# Seventeen questions for a nanobody and its target

The target is an ATP-binding cassette domain-containing protein from Pseudomonadota.

Target sequence: MAAVMGSTLTEPIKIRVDRKVFPAVGERDEQLVLSNVAFEVEPRSFLVLTGPSGCGKSTLLNIVAGLDTDYEGAIDLGPGKDRMTYIFQSPRLLPWRTVYDNILLALPDGDPRVANIPAMLARVGLTEAANAYPERLSLGMQRRASLARGFILEPDILLMDEPFVSLDDPTAQSLRQLLIELWNSHPTTVIFVTHDRAEAVQLGTRILRLAPGRASVVQDARVRLTPAERLDRAVVLAEQTRIFAAA

Starting nanobody, the first parent sequence, numbered sequentially along the chain: QVQLQESGGGLVQAGGSLRLSCAASEHTSRIEEMGWFRQAPGKEREFVAAIEDKDGPKYYADSVKGRFTISRDNAKRTQYLQMSSLKPEDTAVYYCAAIRINGGRSTFILIEYWGQGTQVTVSS

In silico complex, binder last:
Amino acid sequence: MAAVMGSTLTEPIKIRVDRKVFPAVGERDEQLVLSNVAFEVEPRSFLVLTGPSGCGKSTLLNIVAGLDTDYEGAIDLGPGKDRMTYIFQSPRLLPWRTVYDNILLALPDGDPRVANIPAMLARVGLTEAANAYPERLSLGMQRRASLARGFILEPDILLMDEPFVSLDDPTAQSLRQLLIELWNSHPTTVIFVTHDRAEAVQLGTRILRLAPGRASVVQDARVRLTPAERLDRAVVLAEQTRIFAAA
Amino acid sequence: QVQLQESGGGLVQAGGSLRLSCAASEHTSRIEEMGWFRQAPGKEREFVAAIEDKDGPKYYADSVKGRFTISRDNAKRTQYLQMSSLKPEDTAVYYCAAIRINGGRSTFILIEYWGQGTQVTVSS
């Protein structure tokens, strides 16, 4: 029973959604949400899904997570199907538990990774808030706790649905930097949903753009920036222009 | 898919009592924690009470401690909120919530289920 430190994925995960509809309900007609989606995600890459609101980004993420099984297609996560975390748009911290206990919630009873919680709290800047309840935290602090809870598991697959939306720019940028630092320490295979094009370029190694139509994926682009270039706003804007103007 | 249905809300005078009920439609035993939240007009939704597993720990917001009691009947997949000594400040829409965790050694997906809400109005 040998464990490999960090992600254990060696093969791409494979995502095929031929058709996803929301059925007709009352006076609302059946709605085609995803059509002819097919792609692979390389291990330890950072894939960003982008596109306008309502184009199926969150639906695709829920299908990958196994939360939505009512579609035509096949999802092959390999060993990653049992080593996956999902960070939702809201922080989803239990208000009756402390920050520490919210992070502990992710770990099985008696799990040796409990010993890593103090270091994780230090990394996300929550050591002094460890015994606080979520109502005492700013939204940015709550999202730091949510990131800590996701990463403490050392997952193979990390799904994220607009985790930095509705934050002021300095707070959102601070959280993006934290995410990059956490990912660099434990590279996991990420699928990240956002409508923010600058965020997509700053974080992603690859961008899939979704839109309504016969084929929901309308663009598949590699982000060609070094880590240093991702810190330079002018370089990020130029790459954003190249990627999204070419569509 | 879990559906939650609240009942028992209504109009009551200050000092009075109400009992809210919340039934879960899912017959699976995967629902791990249940609770109540409330939202007054113009305010954010706030935590009221929660109960872990049947017979497990109970939690209460400071504003309701000593006045509200949460309980759970797992055979009926129902939780209850007994509210007593009600104050006008308790006026809100009360939402039932349930938490299911798809968990494992390195898996964590926290799923929230919410009811439609039931109005509680406490008149002075």
């Amino acid at each position: 029973m040998a464990a490999v430190m960090g992600s254990t994925l060696t093969e791409p995960i494979k995502i095929r959604v031929d058709r996803k509809v929301f059925p007709a309900v009352g006076e609302r007609d059946e709605q085609l949400v995803l059509s002819n989606v097919a792609f692979e995600v390389e291990p330890r890459s950072f894939l960003v899904l982008t596109g306008p609101s309502g184009c199926g980004k969150s639906t695709l993420l829920n299908i990958v997570a196994g939360l939505d099984t009512d579609y035509e297609g096949a999802i092959d996560l390999g060993p990653g199907k049992d080593r996956m975390t999902y960070i939702f748009q809201s922080p989803r911290l239990l208000p009756w538990r402390t920050v520490y206990d919210n992070i502990l919630l992710a770990l099985p009873d008696g799990d040796p990774r409990v010993a890593n919680i103090p270091a994780m709290l230090a990394r996300v800047g929550l050591t002094e808030a460890a015994n606080a309840y979520p109502e005492r935290l700013s939204l940015g602090m709550q999202r730091r706790a949510s990131l800590a809870r996701g990463f403490i598991l050392e997952p193979d697959i990390l799904l994220m649905d607009e985790p930095f939306v509705s934050l002021d720019d300095p707070t959102a940028q601070s959280l993006r930097q934290l995410l990059i630092e956490l990912w660099n320490s434990h590279p996991t295979t990420v699928i990240f949903v956002t409508h923010d094009r600058a965020e997509a370029v700053q974080l992603g190694t690859r961008i899939l753009r979704l839109a309504p139509g016969r084929a929901s994926v309308v663009q598949d682009a590699r982000v060609r920036l070094t880590p240093a270039e991702r810190l330079d706003r002018a370089v990020v804007l130029a790459e954003q222009t190249r990627i999204f103007a070419a569509a | 898919q879990v559906q939650l249905q609240e009942s028992g809300g209504g109009l009551v005078q200050a000092g009075g009592s109400l009992r809210l009920s919340c039934a879960a439609s899912e017959h699976t035993s995967r629902i791990e924690e249940m609770g109540w939240f409330r939202q007054a007009p113009g305010k954010e939704r706030e935590f009221v009470a929660a109960i872990e597993d049947k017979d497990g720990p109970k939690y209460y917001a400071d504003s309701v401690k000593g006045r509200f009691t949460i309980s759970r009947d797992n055979a009926k997949r129902t939780q209850y909120l007994q509210m007593s000594s009600l104050k006008p400040e308790d006026t809100a829409v009360y939402y039932c919530a349930a938490i299911r965790i798809n968990g494992g050694r390195s898996t964590f997906i926290l799923i929230e289920y919410w009811g439609q809400g039931t109005q509680v109005t406490v008149s002075s």

Every structure here, and every change in binding, is a computer model's prediction; nothing was observed in an experiment.

1. What if three neighbors in CDR3 change together: p.Arg105Ile, p.Thr107Ala and p.Phe108Tyr? In the parent sequence, Arg105 makes a backbone hydrogen bond to the target's Arg113, despite the like charges. Thr107 uses its side chain to hydrogen-bond the backbone of target Asp82, Arg83 and Met84. Phe108 pairs backbone to backbone with target Met84 and Tyr86, and its ring lies against Leu105, Ala106, Arg149 and Leu153. The variant is predicted to destabilize the complex strongly, so the parent sequence stays. The model finds no placement reliable enough to read new contacts from. One possible reason is that tyrosine brings a polar hydroxyl to a largely nonpolar patch, but the three substitutions are not separated.

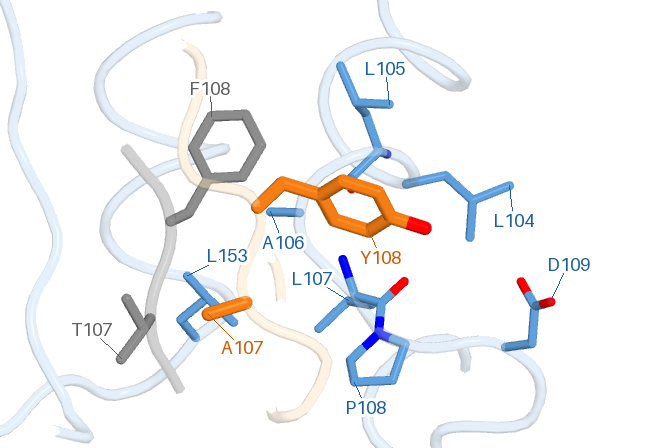
Close-up of p.Phe108Tyr and p.Thr107Ala, laid onto the parent pose, near target Leu105, Ala106 and Leu153, with old side chains gray, new ones orange and target residues blue. The close-ups each come from a single predicted structure, whose polar contacts are dashed; some don't hold up in repeat predictions, and the text doesn't count them.

2. Can the binder do without two acids and a serine? The substitutions are p.Glu33Ala in CDR1, and p.Ser106Gly and p.Glu112Arg in CDR3. Glu33 contacts target Trp96 and forms a salt bridge with Arg97. Ser106 touches Arg83, hydrogen-bonds Arg113 and the backbone of Leu153, and pairs through its backbone with Met84. Glu112 forms a salt bridge with Arg92. The modelled interface improves, and all three substitutions carry forward into the new parent sequence. Ala33 still rests on Trp96, Gly106 keeps only the Met84 pairing, and Arg112 hydrogen-bonds Ser90 while sitting near the like-charged Arg92. Binder Glu52, already bridged to Arg97, gains a hydrogen bond to Trp96. The contacts don't account for the gain, since several are lost.

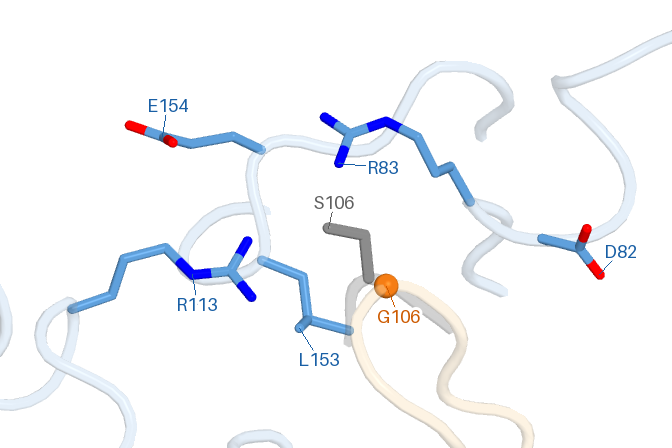
Close-up of p.Ser106Gly near target Arg83, Arg113 and Leu153.

3. Does the new parent sequence accept p.Ala50Gly in CDR2 with p.Ile99Pro and p.Gly106Ser in CDR3? Ala50 sits against target Trp96, Ile99 against Leu94, and Gly106 pairs by backbone with Met84. By the model, this variant is much less likely to bind, and the parent sequence is kept. No trustworthy pose emerges, so new contacts can't be described. Proline's rigidity may disturb the loop at 99, though the serine and glycine can't be ruled out as causes.

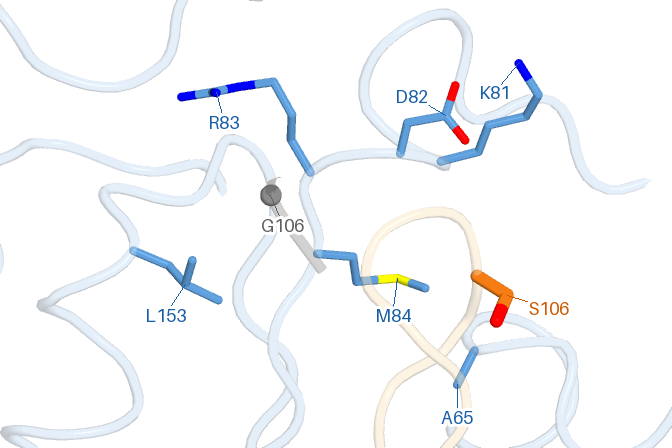
Close-up of p.Gly106Ser, laid onto the parent pose, near target Arg83, Met84 and Leu153.

4. How does the interface respond to p.Ala50Asn, p.Gly106Ile and p.Leu110Pro? Ala50 again covers target Trp96 and Gly106 pairs with Met84, while Leu110 in CDR3 both hydrogen-bonds Arg92 through its backbone and lies against it. The combination is expected to hurt badly, and the parent sequence is unchanged. The model offers no dependable placement. Rigid proline may upset the backbone contact at 110, but that is only one of three candidates.

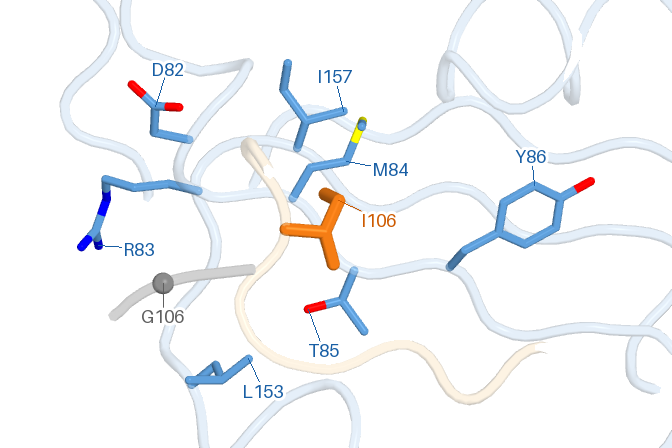
Close-up of p.Gly106Ile, laid onto the parent pose, near target Arg83, Met84 and Leu153.

5. What do milder swaps in CDR3 do: p.Ile101Leu, p.Leu110Val and p.Arg112Asn? Ile101 touches target Leu105, Leu110 holds Arg92 as before, and Arg112 hydrogen-bonds Ser90. The variant is predicted to bind worse, and the parent sequence stands. Leu101 and Val110 keep their predecessors' contacts, but Asn112 has only a faint contact with Arg92. Arg105 loses its backbone bond to Arg113, while Ile99 reaches Trp96 and Thr107 reaches the backbone of Lys81. Valine's smaller side chain may cover Arg92 less well, although the contacts don't settle the matter.

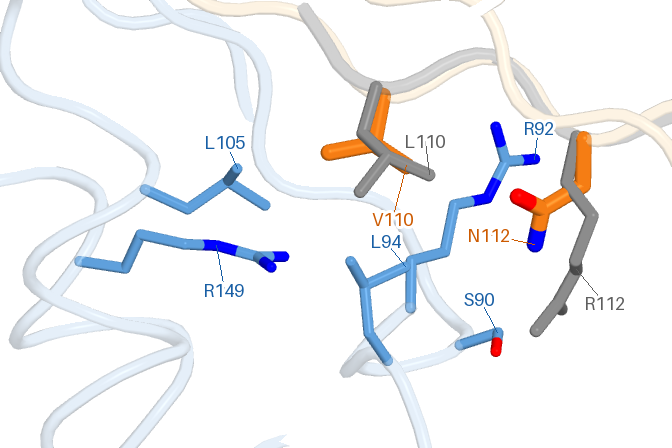
Close-up of p.Leu110Val and p.Arg112Asn near target Ser90, Arg92 and Leu94.

6. Is there room for p.Ala33Leu in CDR1 and p.Tyr59Glu in CDR2, along with p.Gly106Ser? Ala33 and Tyr59 both rest on target Trp96, and Gly106 pairs with Met84. The modelled interface deteriorates, so nothing is carried forward. Leu33 and Glu59 still touch Trp96, and Ser106 adds contact with Arg83 and hydrogen bonds to Arg83 and Arg113. Elsewhere, Glu52 loses its hydrogen bond to Trp96 and Ile99 leaves Leu94. A charged glutamate is probably a poorer partner for Trp96 than an aromatic ring.

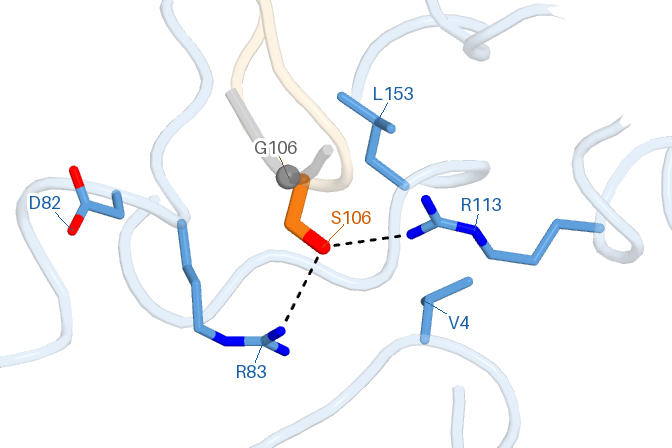
Close-up of p.Gly106Ser near target Arg83, Arg113 and Leu153.

7. Could phenylalanine work one position earlier? This variant combines p.Thr107Phe and p.Phe108Gln with p.Tyr59Gly. Thr107 hydrogen-bonds the backbone of target Asp82, Arg83 and Met84; Phe108 covers Leu105, Ala106 and Arg149 and pairs with Met84 and Tyr86; Tyr59 sits on Trp96. The model predicts much worse binding, and the parent sequence remains. The whole pose shifts: Phe107 meets Ala65 and Met84, Gln108 has no steady partner, and Gly59 scarcely reaches Trp96. Polar glutamine seems ill suited to the nonpolar patch that Phe108 covered.

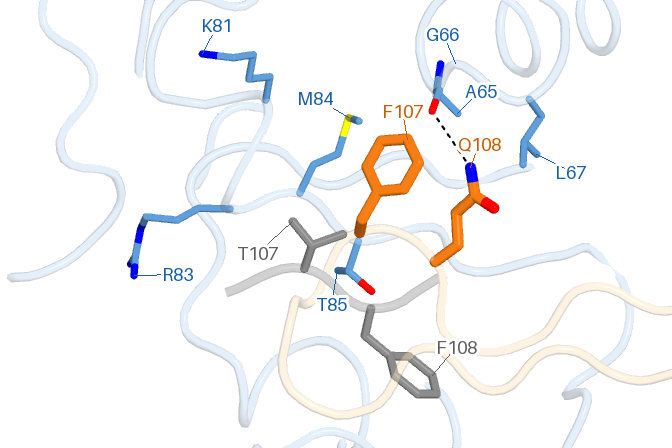
Close-up of p.Phe108Gln and p.Thr107Phe near target Ala65, Arg83 and Met84.

8. What follows from p.Ala50Lys, p.Gly106Val and p.Leu110Gly? The residues replaced touch target Trp96, Met84 and Arg92 respectively. The complex is predicted to be strongly destabilized, and the parent sequence is retained. Again there is no pose firm enough to interpret. Lysine at 50 would put a positive charge near target Arg97, and glycine at 110 removes the side chain that covers Arg92; either could contribute.

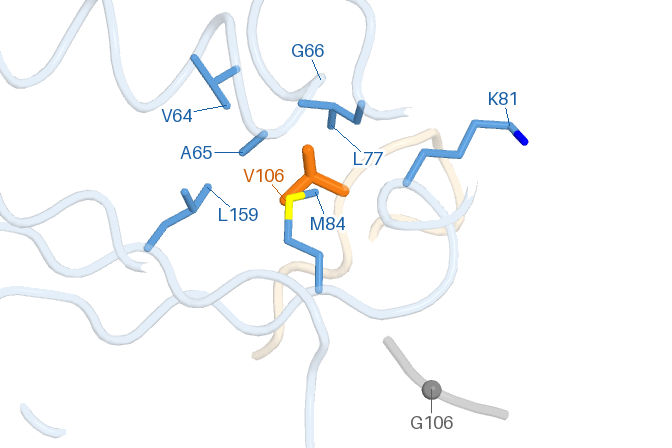
Close-up of p.Gly106Val, laid onto the parent pose, near target Ala65, Lys81 and Met84.

9. Would a long, charged side chain serve at 108? Here p.Phe108Arg comes with p.Ile99Tyr and p.Gly104Val, all in CDR3. Phe108 covers target Leu105, Ala106 and Arg149, Ile99 touches Leu94, and Gly104 only grazes Pro108. This variant is less likely to bind, by the model, and is set aside. Arg108 does find partners: its side chain hydrogen-bonds the backbone of Leu105 and Ala106 and touches Pro108 and Leu153. Tyr99 spans Leu94 and Trp96, while Val104 barely meets Asp82. However, Gly106 loses its pairing with Met84, and Ile109 leaves Leu67. A positive charge probably suits this patch less than a nonpolar ring.

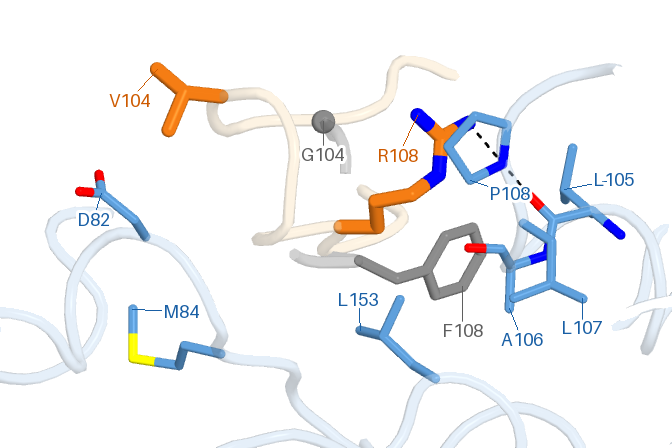
Close-up of p.Phe108Arg and p.Gly104Val near target Leu105, Ala106 and Pro108.

10. How much depends on Tyr59, Thr107 and Arg112 if they become p.Tyr59Pro, p.Thr107Ala and p.Arg112Pro? They supply, in turn, contact with target Trp96, side-chain hydrogen bonds to the backbone of Asp82, Arg83 and Met84, and a hydrogen bond to Ser90. The modelled interface holds about level, which is not enough to replace the parent sequence. Pro59 still covers Trp96, Ala107 touches Arg83, and Pro112 lies against Arg92. Binder Lys54 gains a salt bridge with Asp109, and Leu110 reaches Leu94. These gains may offset the lost hydrogen bonds.

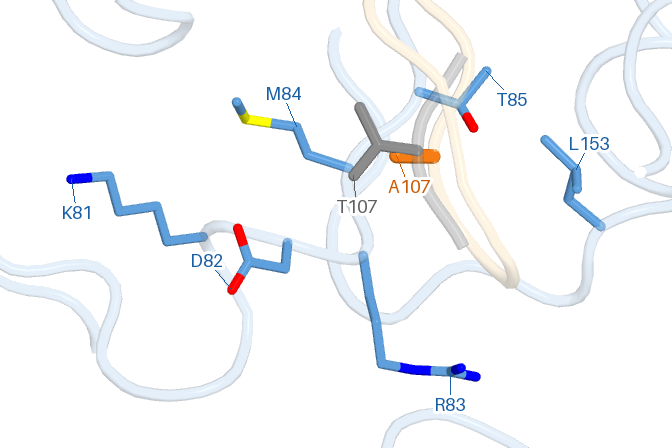
Close-up of p.Thr107Ala near target Asp82, Arg83 and Met84.

11. What if the CDR3 tip turns more polar, with p.Ile101Lys, p.Thr107Asn and p.Phe108Asp? Ile101 touches target Leu105, Thr107 bonds the backbone of residues 82 to 84, and Phe108 covers Leu105, Ala106 and Arg149. The substitutions are expected to hurt severely, and the parent sequence persists. Lys101 and Asn107 make only faint contacts, Asp108 keeps Ala106 alone, and the pairing of Gly106 with Met84 disappears. Charged side chains likely fit poorly against Leu105 and Ala106.

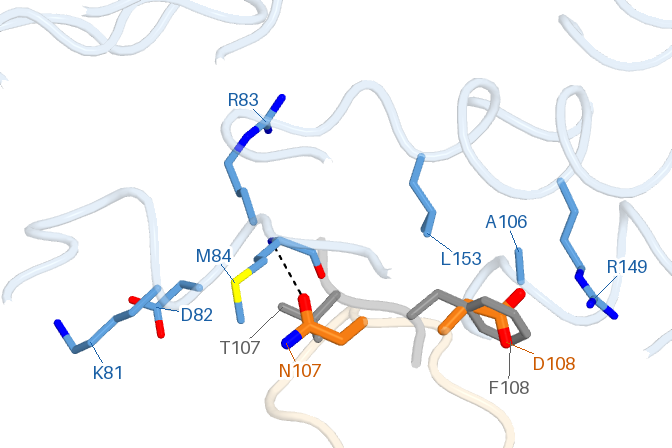
Close-up of p.Phe108Asp and p.Thr107Asn near target Met84, Ala106 and Arg149.

12. Can the ring move to 110 instead? The set is p.Thr107Leu, p.Phe108Gly and p.Leu110Phe. Thr107 and Phe108 hold the contacts already described, and Leu110 lies on target Arg92. Binding is predicted to be far worse, so the parent sequence stays in place. Phe110 does reach Leu105, Ala106 and Arg149, and Gly108 retains both backbone pairings, yet Ile101 loses Leu105 and Gly106 loses Met84. It appears that covering the patch from 110 doesn't replace a ring at 108, although Leu107 may share the blame.

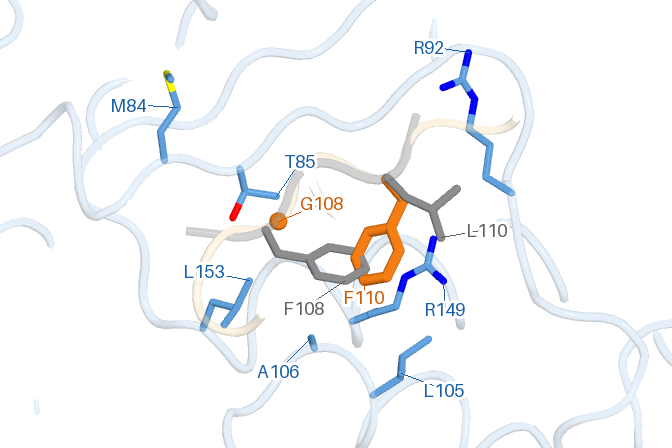
Close-up of p.Phe108Gly and p.Leu110Phe near target Arg92, Leu105 and Ala106.

13. Do larger aromatics add grip, as p.Ile101Trp and p.Leu110Trp, beside p.Tyr59Phe? Ile101 meets target Leu105, Leu110 meets Arg92, and Tyr59 meets Trp96. The model expects a severe loss of binding, and the parent sequence is kept. Contacts actually widen, with both tryptophans touching Leu94 and Phe59 staying on Trp96. But Arg105 loses Arg113, and Gly106 loses Met84. The bulky rings may push the loop away from its backbone contacts.

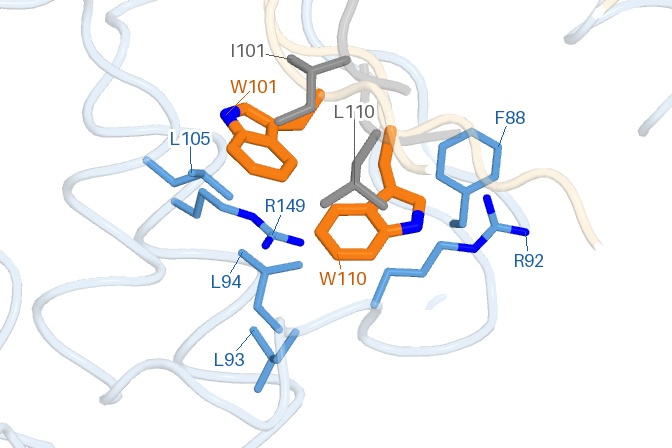
Close-up of p.Leu110Trp and p.Ile101Trp near target Arg92, Leu94 and Leu105.

14. What becomes of the nonpolar contact at 109 under p.Ile109Tyr, made with p.Tyr59Ile and p.Gly106Ala? Ile109 in CDR3 nestles against target Leu67, Tyr86 and Phe88; Tyr59 covers Trp96, and Gly106 pairs with Met84. The variant is predicted to destabilize the complex greatly, leaving the parent sequence as it was. No reliable pose results. Tyrosine is larger and more polar than isoleucine, which may not suit the site, but the other two changes remain possible causes.

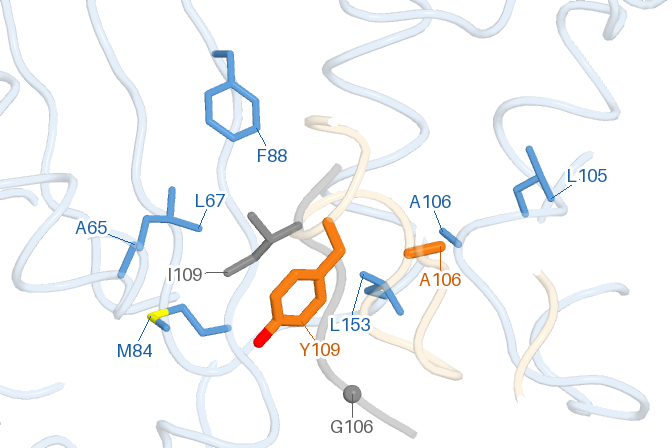
Close-up of p.Ile109Tyr and p.Gly106Ala near target Leu67, Met84 and Phe88.

15. Does phenylalanine at 107 fare differently when Phe108 stays? The substitutions are p.Thr107Phe, p.Tyr59Trp and p.Ile111Tyr. Thr107 bonds the backbone of target Asp82, Arg83 and Met84, Tyr59 sits on Trp96, and Ile111 in CDR3 touches Leu67. By the model, binding is much less likely, and the parent sequence holds. Trp59 and Tyr111 keep their partners, and Phe107 lies against Lys81, Asp82 and Met84, but Phe108 loses its backbone pairing with Tyr86. The larger ring at 107 may disturb its neighbor.

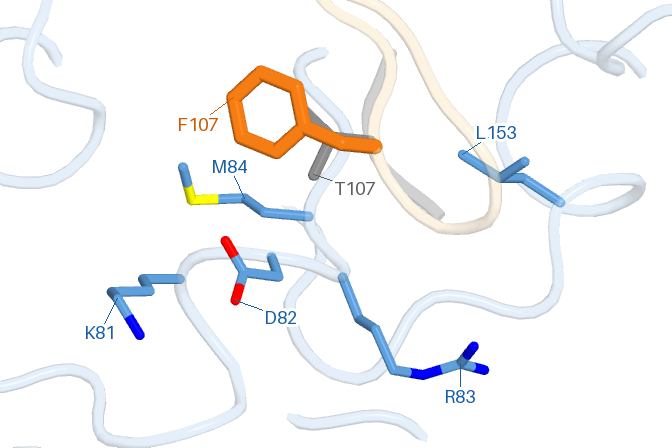
Close-up of p.Thr107Phe near target Lys81, Asp82 and Met84.

16. Is valine, close to threonine in size, acceptable at 107? It arrives as p.Thr107Val with p.Tyr59Asn and p.Gly104Ala. Thr107 makes its side-chain hydrogen bonds to the target backbone, Tyr59 covers target Trp96, and Gly104 grazes Pro108. The modelled interface deteriorates, and the parent sequence is retained. Val107 touches only Asp82, Asn59 stays on Trp96, Ala104 has no steady contact, and Arg105 loses Arg113. Valine can't replace the hydrogen bonds, but alanine at 107 lacked them too without a net loss, so the cause stays open.

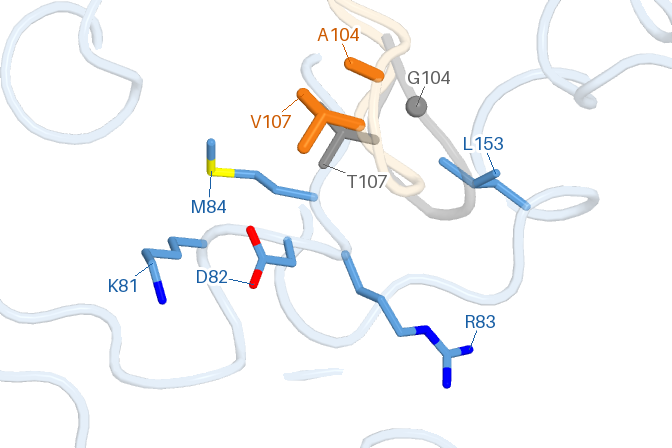
Close-up of p.Thr107Val and p.Gly104Ala near target Asp82, Arg83 and Met84.

17. What if small hydroxyl side chains appear at three places: p.Pro57Ser in CDR2, with p.Gly106Ser and p.Thr107Ser in CDR3? Pro57 has no steady target contact, Gly106 pairs with target Met84, and Thr107 bonds the backbone of residues 82 to 84. The variant is predicted to bind better, and all three substitutions enter the parent sequence. Ser106 keeps the Met84 pairing, hydrogen-bonds Arg83, Arg113 and the backbone of Leu153, and touches Arg83. Ser107 rests on Arg83 and Met84, while Ser57 still touches nothing. Lys54 bridges to Asp109, and Arg105 to Asp111. The added polar and charged contacts may explain the gain, but no variant isolates them.

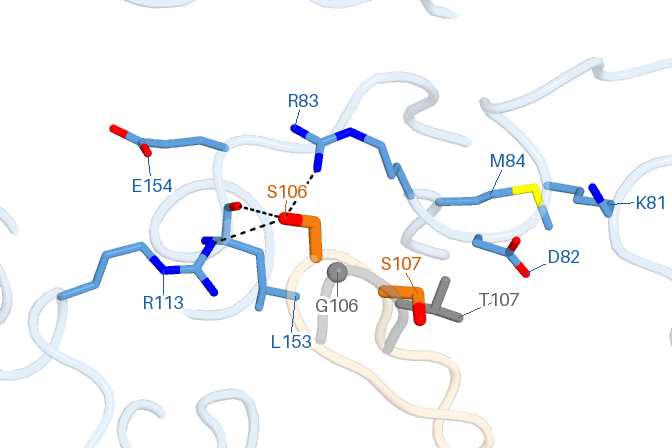
Close-up of p.Gly106Ser and p.Thr107Ser near target Arg83, Met84, Arg113 and Leu153.

This last parent sequence is the best of the run, and is predicted to bind far better than the starting nanobody. It differs by p.Glu33Ala, p.Pro57Ser, p.Thr107Ser and p.Glu112Arg; position 106 is serine again, as at the start.

Final sequence: QVQLQESGGGLVQAGGSLRLSCAASEHTSRIEAMGWFRQAPGKEREFVAAIEDKDGSKYYADSVKGRFTISRDNAKRTQYLQMSSLKPEDTAVYYCAAIRINGGRSSFILIRYWGQGTQVTVSS

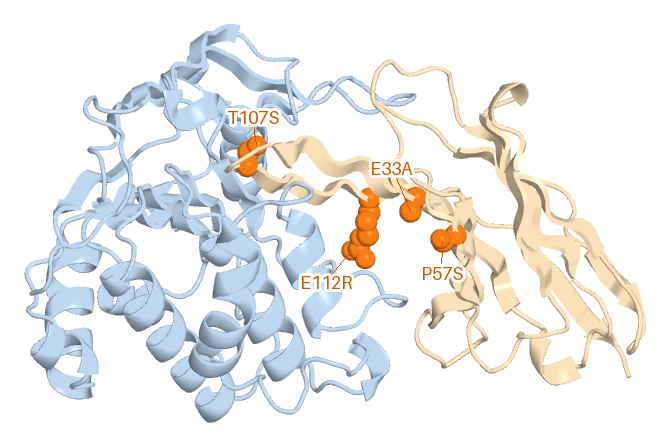
The whole final complex, with the target pale blue, the binder pale orange and the side chains that differ from the start shown as orange spheres.

What, then, does this target want from a binder? The predictions favor a phenylalanine at 108, against the target's Leu105, Ala106, Arg149 and Leu153: tyrosine, glutamine, arginine, aspartate and glycine all came with losses. Around it, they favor nonpolar, mid-sized side chains: isoleucine at 99, 101, 109 and 111, and leucine at 110. Every replacement tried there accompanied a loss, though always alongside other changes. Position 107 seems to favor something small, since serine came with a gain and alanine with no change, while valine, leucine, asparagine and phenylalanine came with losses. Position 106 is less clear: both glycine and serine appear in improved designs, and serine also in weaker ones, so its value may depend on its surroundings.

Around target Trp96, the predictions favor alanine at 50 and tyrosine at 59, although proline at 59 came with no net change. Alanine at 33 belongs to an improved set, and Glu52 holds Arg97 throughout the designs with a readable interface. Arginine at 112 is favored over the original glutamate only as part of a set, and proline there was tolerated in another. The plainest things to avoid are charge or lost bulk at 108, large side chains at 107, and the assumption that more contacts mean better predicted binding.